Substitutions in a minibinder against a cupin type-2 domain-containing protein

The target was a cupin type-2 domain-containing protein, represented by this sequence: MIWMLIKSIDNCSYTQVMDKTNLCELLHPKNENIEIGCSLAHAILEPGKASLPHKLNKSVEVYYILEGEGKMHIDNESAPVKPGDAIYIPPGSSQWIENLGDDPLKFLCVVTPPWQENDEELCI

The starting minibinder, which served as the first parent, was: PTRREAVLEDLRENQDDLAHVGVFYPQLGEKMRESGKYSEAQLQRLPQIDRDEAAGYRRRIAELRAQL

The predicted pose of the binder on its target:
């Protein structure tokens, strides 16, 4: 008998979210009815796609790159990113990431406090 | 897969993408306006982004159809 909560991308429904990234939310306190200080999502950008510029007003976000290569933009700075990179995004900073490669760009999004729709704002 | 089959699959994918432009968040513009966080110029930017994206898919679909 197992009481562990295990969430897998294999059973996850991806949806396009506000910033146009395809995203599957794996752990969120409101989805799982659990107490946790962050939310965790898995995101995919197909070749040639990019997120819209956006910010979280109160939450910190961290991307962790799993597959593919891309270019990260935070405010007026940008840099290439590759598998194994962790990217710190401060509250209030404009962020967007693009896939300039030929393979899908896949990454985790950790948001603390847990992501909330009213915290997110498009910077368009 | 044959070249024709690959073109048809690309066509299907682009047609599906076109059908979903602006669909996942059908009330996003209304929510953005109600939030009070956006100027009128910013509110108009979202439908323009969607129109530009849709136009790109339409161009690709036309190119793919010409290959059949």
């Amino acid at each position: 008998m197992i009481w562990m909560l295990i969430k897998s991308i294999d059973n996850c429904s991806y949806t396009q979210v506000m910033d146009k990234t395809n995203l599957c939310e794996l752990l969120h306190p409101k989805n799982e009815n659990i107490e946790i200080g962050c939310s965790l999502a898995h995101a995919i950008l197909e070749p040639g796609k990019a997120s819209l510029p956006h910010k979280l007003n109160k939450s910190v976000e961290v991307y962790y790159i799993l597959e593919g290569e891309g270019k990260m933009h935070i405010d007026n700075e940008s840099a290439p990113v590759k598998p194994g990179d962790a990217i710190y995004i401060p509250p209030g900073s404009s962020q967007w990431i693009e896939n300039l490669g030929d393979d899908p760009l896949k990454f985790l999004c950790v948001v603390t406090p847990p992501w909330q729709e009213n915290d997110e704002e498009l910077c368009i | 897969p044959t070249r024709r089959e690959a073109v048809l699959e690309d066509l299907r994918e682009n047609q599906d993408d076109l059908a979903h432009v602006g669909v996942f968040y059908p009330q996003l513009g209304e929510k953005m306006r109600e939030s009070g966080k956006y100027s009128e110029a910013q509110l108009q930017r979202l439908p323009q982004i969607d129109r530009d994206e849709a136009a790109g898919y339409r161009r690709r679909i036309a190119e793919l159809r010409a290959q059949l």

Nothing here was measured experimentally; all structures and binding outcomes were computational predictions.

With M32F/Y57Q, the binder was predicted to hold the target more loosely than the parent did. Met32, in the binder's first helix, had rested against target Leu122, while Tyr57, in the second, had hydrogen-bonded to target Lys49. Phenylalanine is bulkier and stiffer than methionine, and glutamine is shorter than tyrosine, so either contact may have suffered. The mutant could not be placed reliably on the target and was dropped.

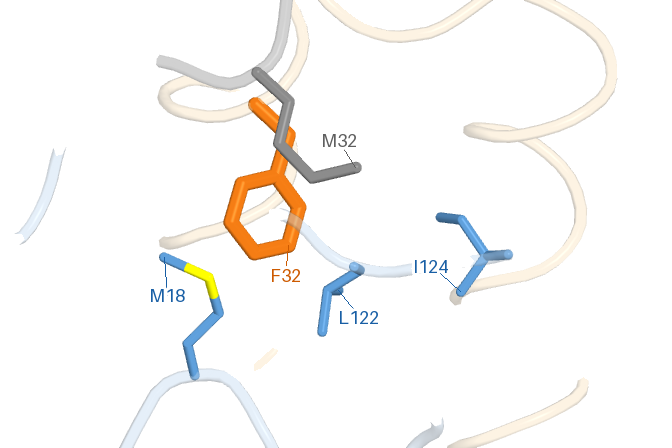
M32F near target Met18, Leu122 and Ile124, with the old side chain gray, the new one orange and target residues blue. The close-ups each come from a single predicted structure, whose polar contacts are dashed; the description keeps to bonds found in a majority of the models.

Y25K/K31R/R45N pushed predicted binding downward. In the parent's first helix, Tyr25 lay against target Met18 and hydrogen-bonded to target Glu117, which also formed a salt bridge with binder Lys31. Arg45, in the second helix, touched target Ile124. The mutant's contacts were uncertain, but since K31R kept the charge, the lost ring at position 25 or the shorter reach at 45 seemed likelier causes.

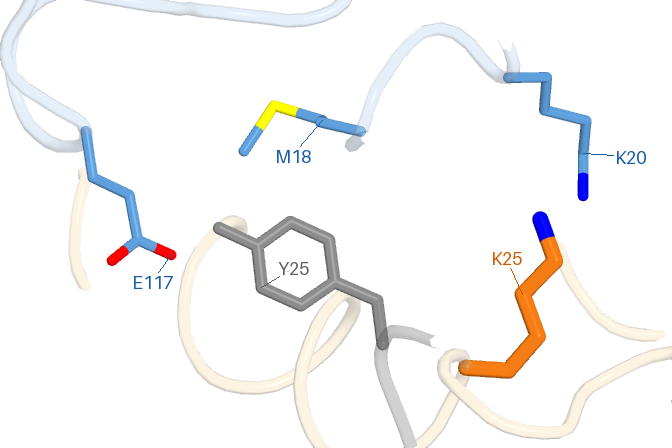
Y25K, superimposed on the parent's pose, near target Met18, Lys20 and Glu117.

The takeaway for Y25V/R45V was that modelled binding deteriorated. No dependable complex emerged. Valine is hydrophobic but short, and may not have reached target Met18 and Ile124 as the original side chains had. It also cannot hydrogen-bond to target Glu117, and its branching near the backbone suits helices poorly.

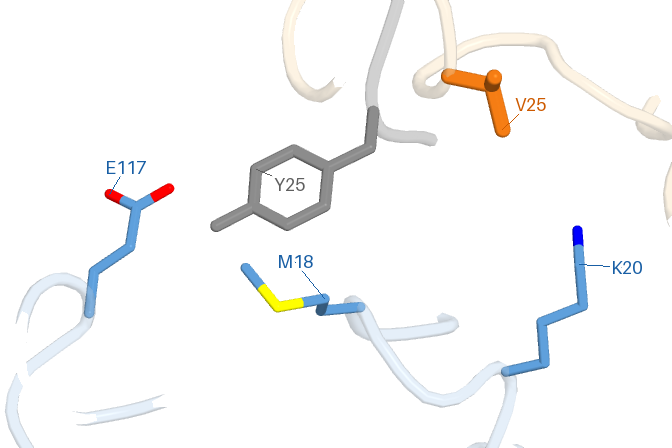
Y25V, overlaid on the parent's pose, near target Met18, Lys20 and Glu117.

Mutant M32F/Y38N gave a large loss in predicted affinity. Tyr38, in the loop between the binder's helices, had covered target Glu121 and Leu122 and hydrogen-bonded to the latter's backbone. Met32 had touched the same leucine. Shrinking one side chain while enlarging the other plausibly spoiled that shared fit, although the new arrangement was unresolved.

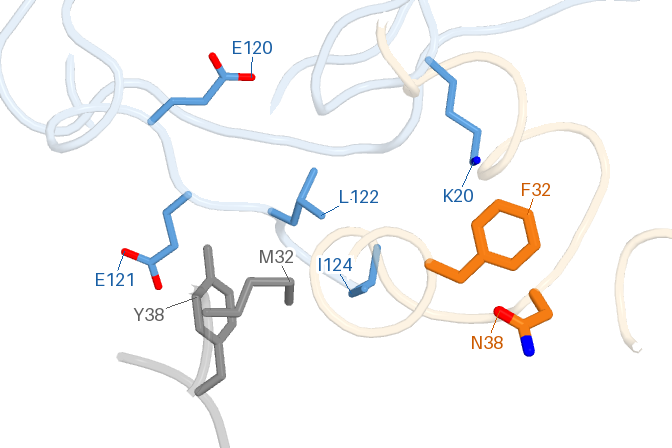
Y38N and M32F, placed in the parent's pose, with target Lys20, Glu120, Glu121, Leu122 and Ile124.

Under M32Y/K37N/Y38W, computed binding was severely impaired. Besides altering the same pair around target Leu122, this mutant shortened loop residue Lys37, which had lain along target Glu121 and hydrogen-bonded to the backbone of target Asn118. Larger rings may have crowded the site, but there was no trustworthy pose to confirm it.

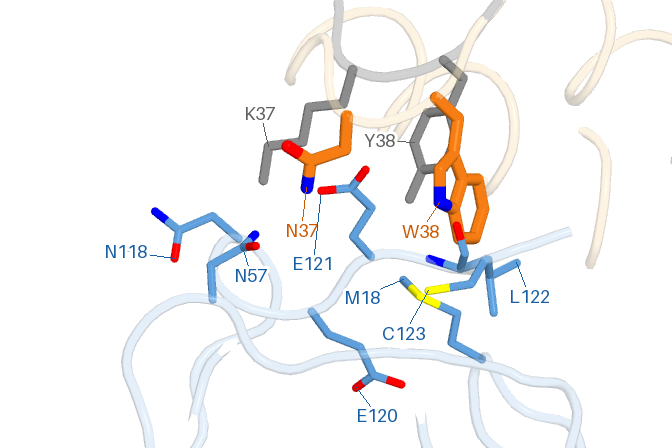
Y38W and K37N, overlaid on the parent's pose, near target residues including Asn118, Glu121 and Leu122.

In the predictions, K31L/Y38F appeared to compromise binding badly, and the binder's position became uncertain. Leucine cannot form Lys31's salt bridge to target Glu117, and phenylalanine keeps Tyr38's ring but lacks a hydroxyl to offer the backbone of target Leu122. This suggested that at least one of those polar interactions mattered.

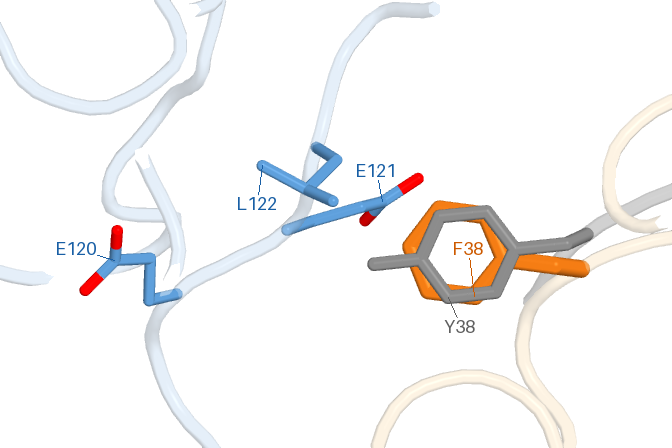
Y38F, superimposed on the parent's pose, beside target Glu120, Glu121 and Leu122.

With F24V/Y25M/K37A, the binder was expected to hold the target far more loosely, so the starting design remained the parent. Its first-helix rings, Phe24 and Tyr25, had met target Gln16 and Met18 respectively. Removing them and trimming Lys37 probably cost contact surface in both helix and loop, though no reliable complex was obtained.

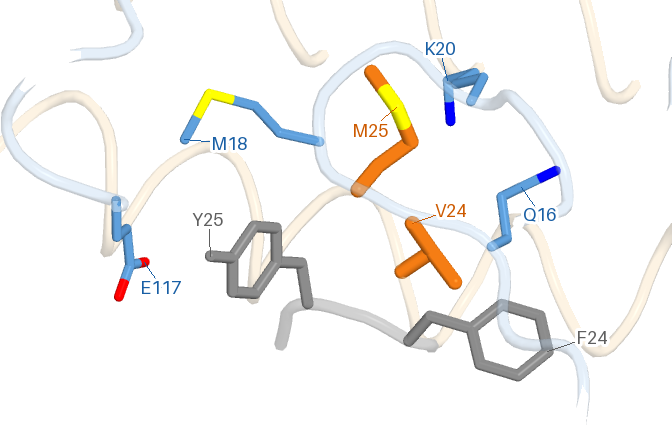
Y25M and F24V, placed in the parent's pose, near target Gln16, Met18, Lys20 and Glu117.

H20N/D50A pushed predicted binding sharply upward, and this mutant became the parent. His20, in the first helix, had made no steady target contact, whereas Asn20 hydrogen-bonded to target Gln16, a natural pairing because amides both donate and accept hydrogen bonds. In the second helix, Ala50 gave up Asp50's salt bridge to target Lys20 and found no new partner.

Elsewhere, binder Phe24 gained contact with target Lys20, binder Leu28 with target Leu122, and binder Lys37 with the backbone of target Glu120. Binder Ile49 and Tyr57 lost their contacts with target Leu52 and Lys49 respectively. The new hydrogen bond, alanine's preference for helices or this resettling could each have helped; neither substitution was tested alone.

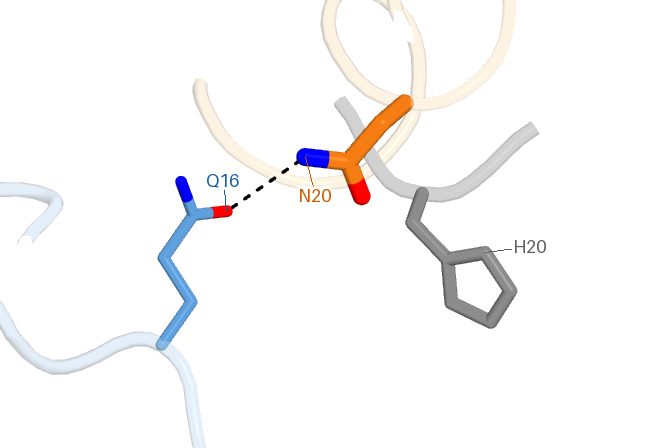
H20N beside target Gln16.

For F24Q/L28F, the upshot was that modelled binding deteriorated greatly. Gln24 hydrogen-bonded to target Gln16 and Lys20, against which the phenylalanine ring had rested. Phe28, also in the first helix, kept the contact with target Met18 but exchanged target Leu122 for Lys20. The added hydrogen bonds apparently did not repay the lost nonpolar packing.

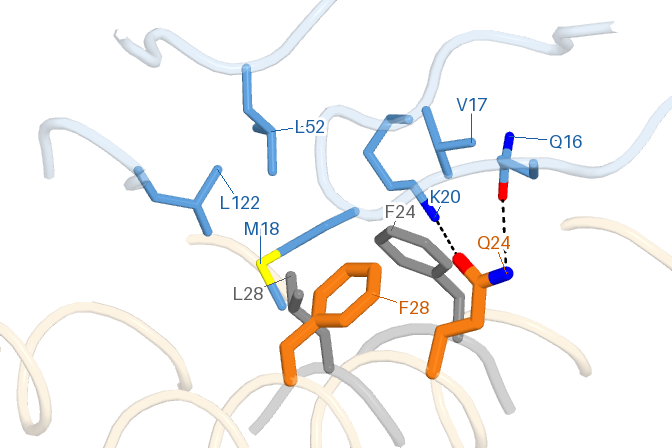
F24Q and L28F among target residues including Gln16, Met18, Lys20 and Leu122.

Mutant Y25E/I49F showed a steep loss in predicted affinity. In this parent, Tyr25 leaned against target Lys20, yet Glu25 made no lasting contact despite its complementary charge. In the second helix, Ile49 had touched target Ile124, whereas Phe49 only grazed target Leu52. Reduced packing at either position could have explained the result.

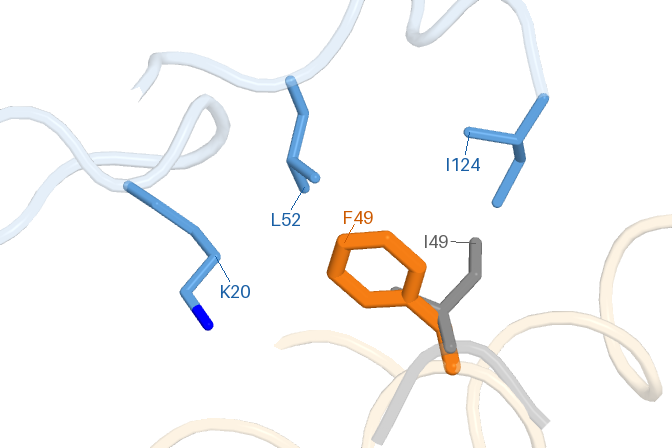
I49F near target Lys20, Leu52 and Ile124.

Under V7I/E13K/E34A, computed binding was essentially preserved. None of these first-helix positions made steady contact with the target before or after, which probably explained why even a charge reversal was tolerated. The substitutions were not carried forward.

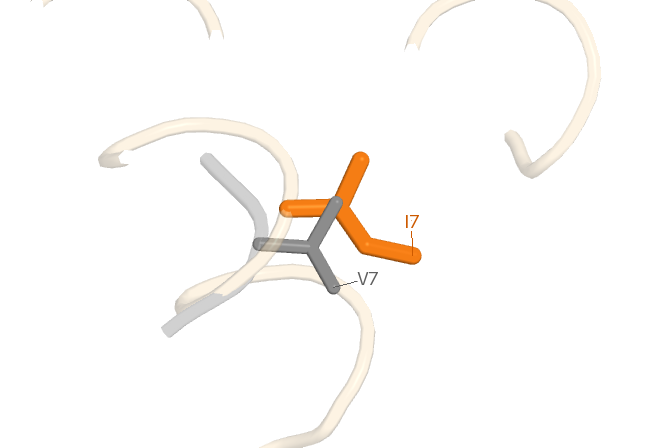
V7I, with no target residue close enough to draw.

According to the calculations, A6L/P47A/R59A appeared to boost binding, and this mutant became the parent. Position 6, in the first helix, and positions 47 and 59, in the second, had no steady target contacts with either side chain, so direct contacts did not explain the gain. Proline often distorts helices, and its removal may have steadied the second, though that substitution was not isolated. Binder Tyr25 gained a hydrogen bond to target Lys20, and binder Leu46 settled against target Ile124, while binder Arg45 lost a hydrogen bond to that isoleucine's backbone.

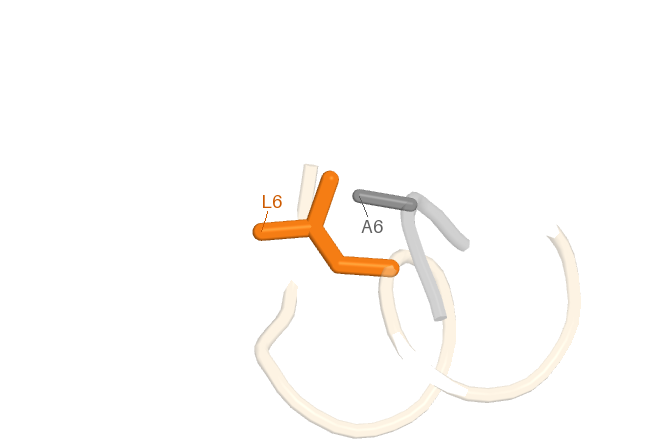
A6L, with no target residue near enough to show.

With Y38R/I49W, the binder was predicted to grip the target much more loosely. Arg38 hydrogen-bonded to the backbone of target Glu120 but abandoned tyrosine's contacts with target Glu121 and Leu122. Trp49 pressed against target Leu52, Pro53 and Ile124, a patch that Ile49 had only skimmed, and binder Arg45 regained its backbone hydrogen bond. However, binder Tyr25 and Gln42 lost their hydrogen bonds to target Lys20 and Ile124, and binder Leu28 parted from target Leu122. More contact at one position seemingly could not offset the wider disruption.

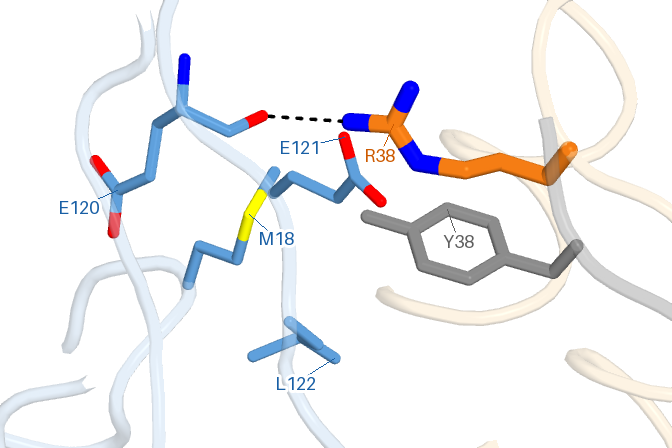
Y38R near target Met18, Glu120, Glu121 and Leu122.

D17Y/Q42F/I49M drove predicted binding far downward. In the parent, first-helix Asp17 formed a salt bridge with target Lys49, and second-helix Gln42 hydrogen-bonded to the backbone of target Ile124. Tyrosine lacks the charge and phenylalanine the amide, changes that may have mattered more than replacing the lightly engaged Ile49. The mutant's own contacts could not be assigned.

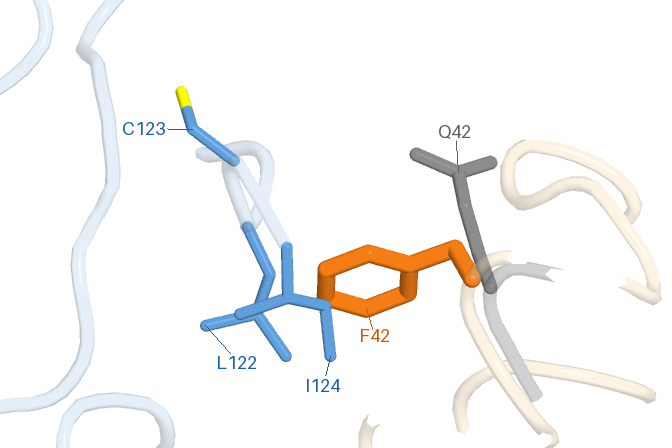
Q42F, overlaid on the parent's pose, beside target Leu122, Cys123 and Ile124.

The takeaway for Y38R/R45D was that modelled binding deteriorated markedly, leaving no well-defined complex. The loop again lost its ring over target Glu121 and Leu122. Aspartate, short and negatively charged, was also probably a poor replacement for the long Arg45 side chain beside target Ile124.

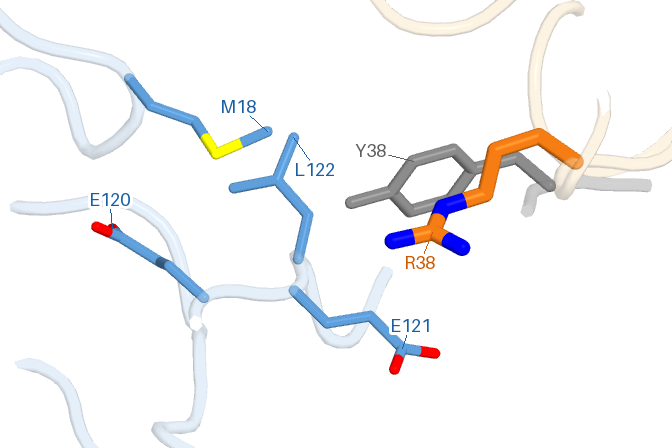
Y38R, superimposed on the parent's pose, near target Met18, Glu120, Glu121 and Leu122.

Mutant K37Y/Q42L/L46M brought a large loss in predicted affinity and was not kept. Binder Lys37 and Gln42 had hydrogen-bonded to the target backbone at Asn118 and Ile124, and binder Leu46 had nestled against that isoleucine. Methionine kept position 46 hydrophobic, so disturbed hydrogen bonding was a reasonable explanation, although the pose was too uncertain to tell.

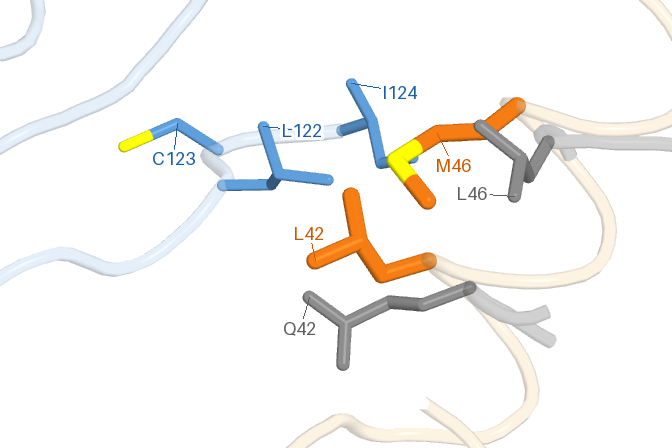
Q42L and L46M, placed in the parent's pose, beside target Leu122, Cys123 and Ile124.

The best design overall carried A6L/H20N/P47A/D50A/R59A, had a confidently modelled interface and was predicted to bind far better than the start. Its sequence was: PTRRELVLEDLRENQDDLANVGVFYPQLGEKMRESGKYSEAQLQRLAQIARDEAAGYRARIAELRAQL

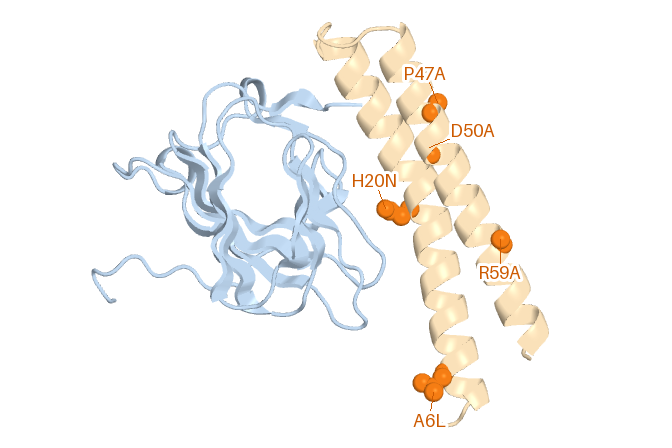
The whole final complex, with the target pale blue, the binder pale orange and side chains that differ from the start as orange spheres.

The predictions favored a binder that covered target Met18, Leu122 and Ile124 with Leu28, Met32, Leu46 and the long side chain of Arg45. They favored aromatic rings at binder positions 24 and 25, against target Gln16 and Lys20, and tyrosine at 38, combining packing with a hydrogen bond to the backbone of target Leu122. Around these sat polar partners: binder Asn20 for target Gln16, binder Lys37 and Gln42 for the target backbone, and binder Asp17 and Glu53 for target Lys49 and Lys20 respectively.

Both predicted gains left that central packing set unchanged and included an alanine in the second helix, in place of Asp50 or Pro47. The predictions disfavored replacing Tyr38, removing the rings at 24 and 25, putting large rings at 28, 32 or 49, shortening Arg45, and exchanging Lys37 or Gln42. Because every mutant combined substitutions, these preferences were inferred from groups, and the one with the most repeated support was keeping Tyr38.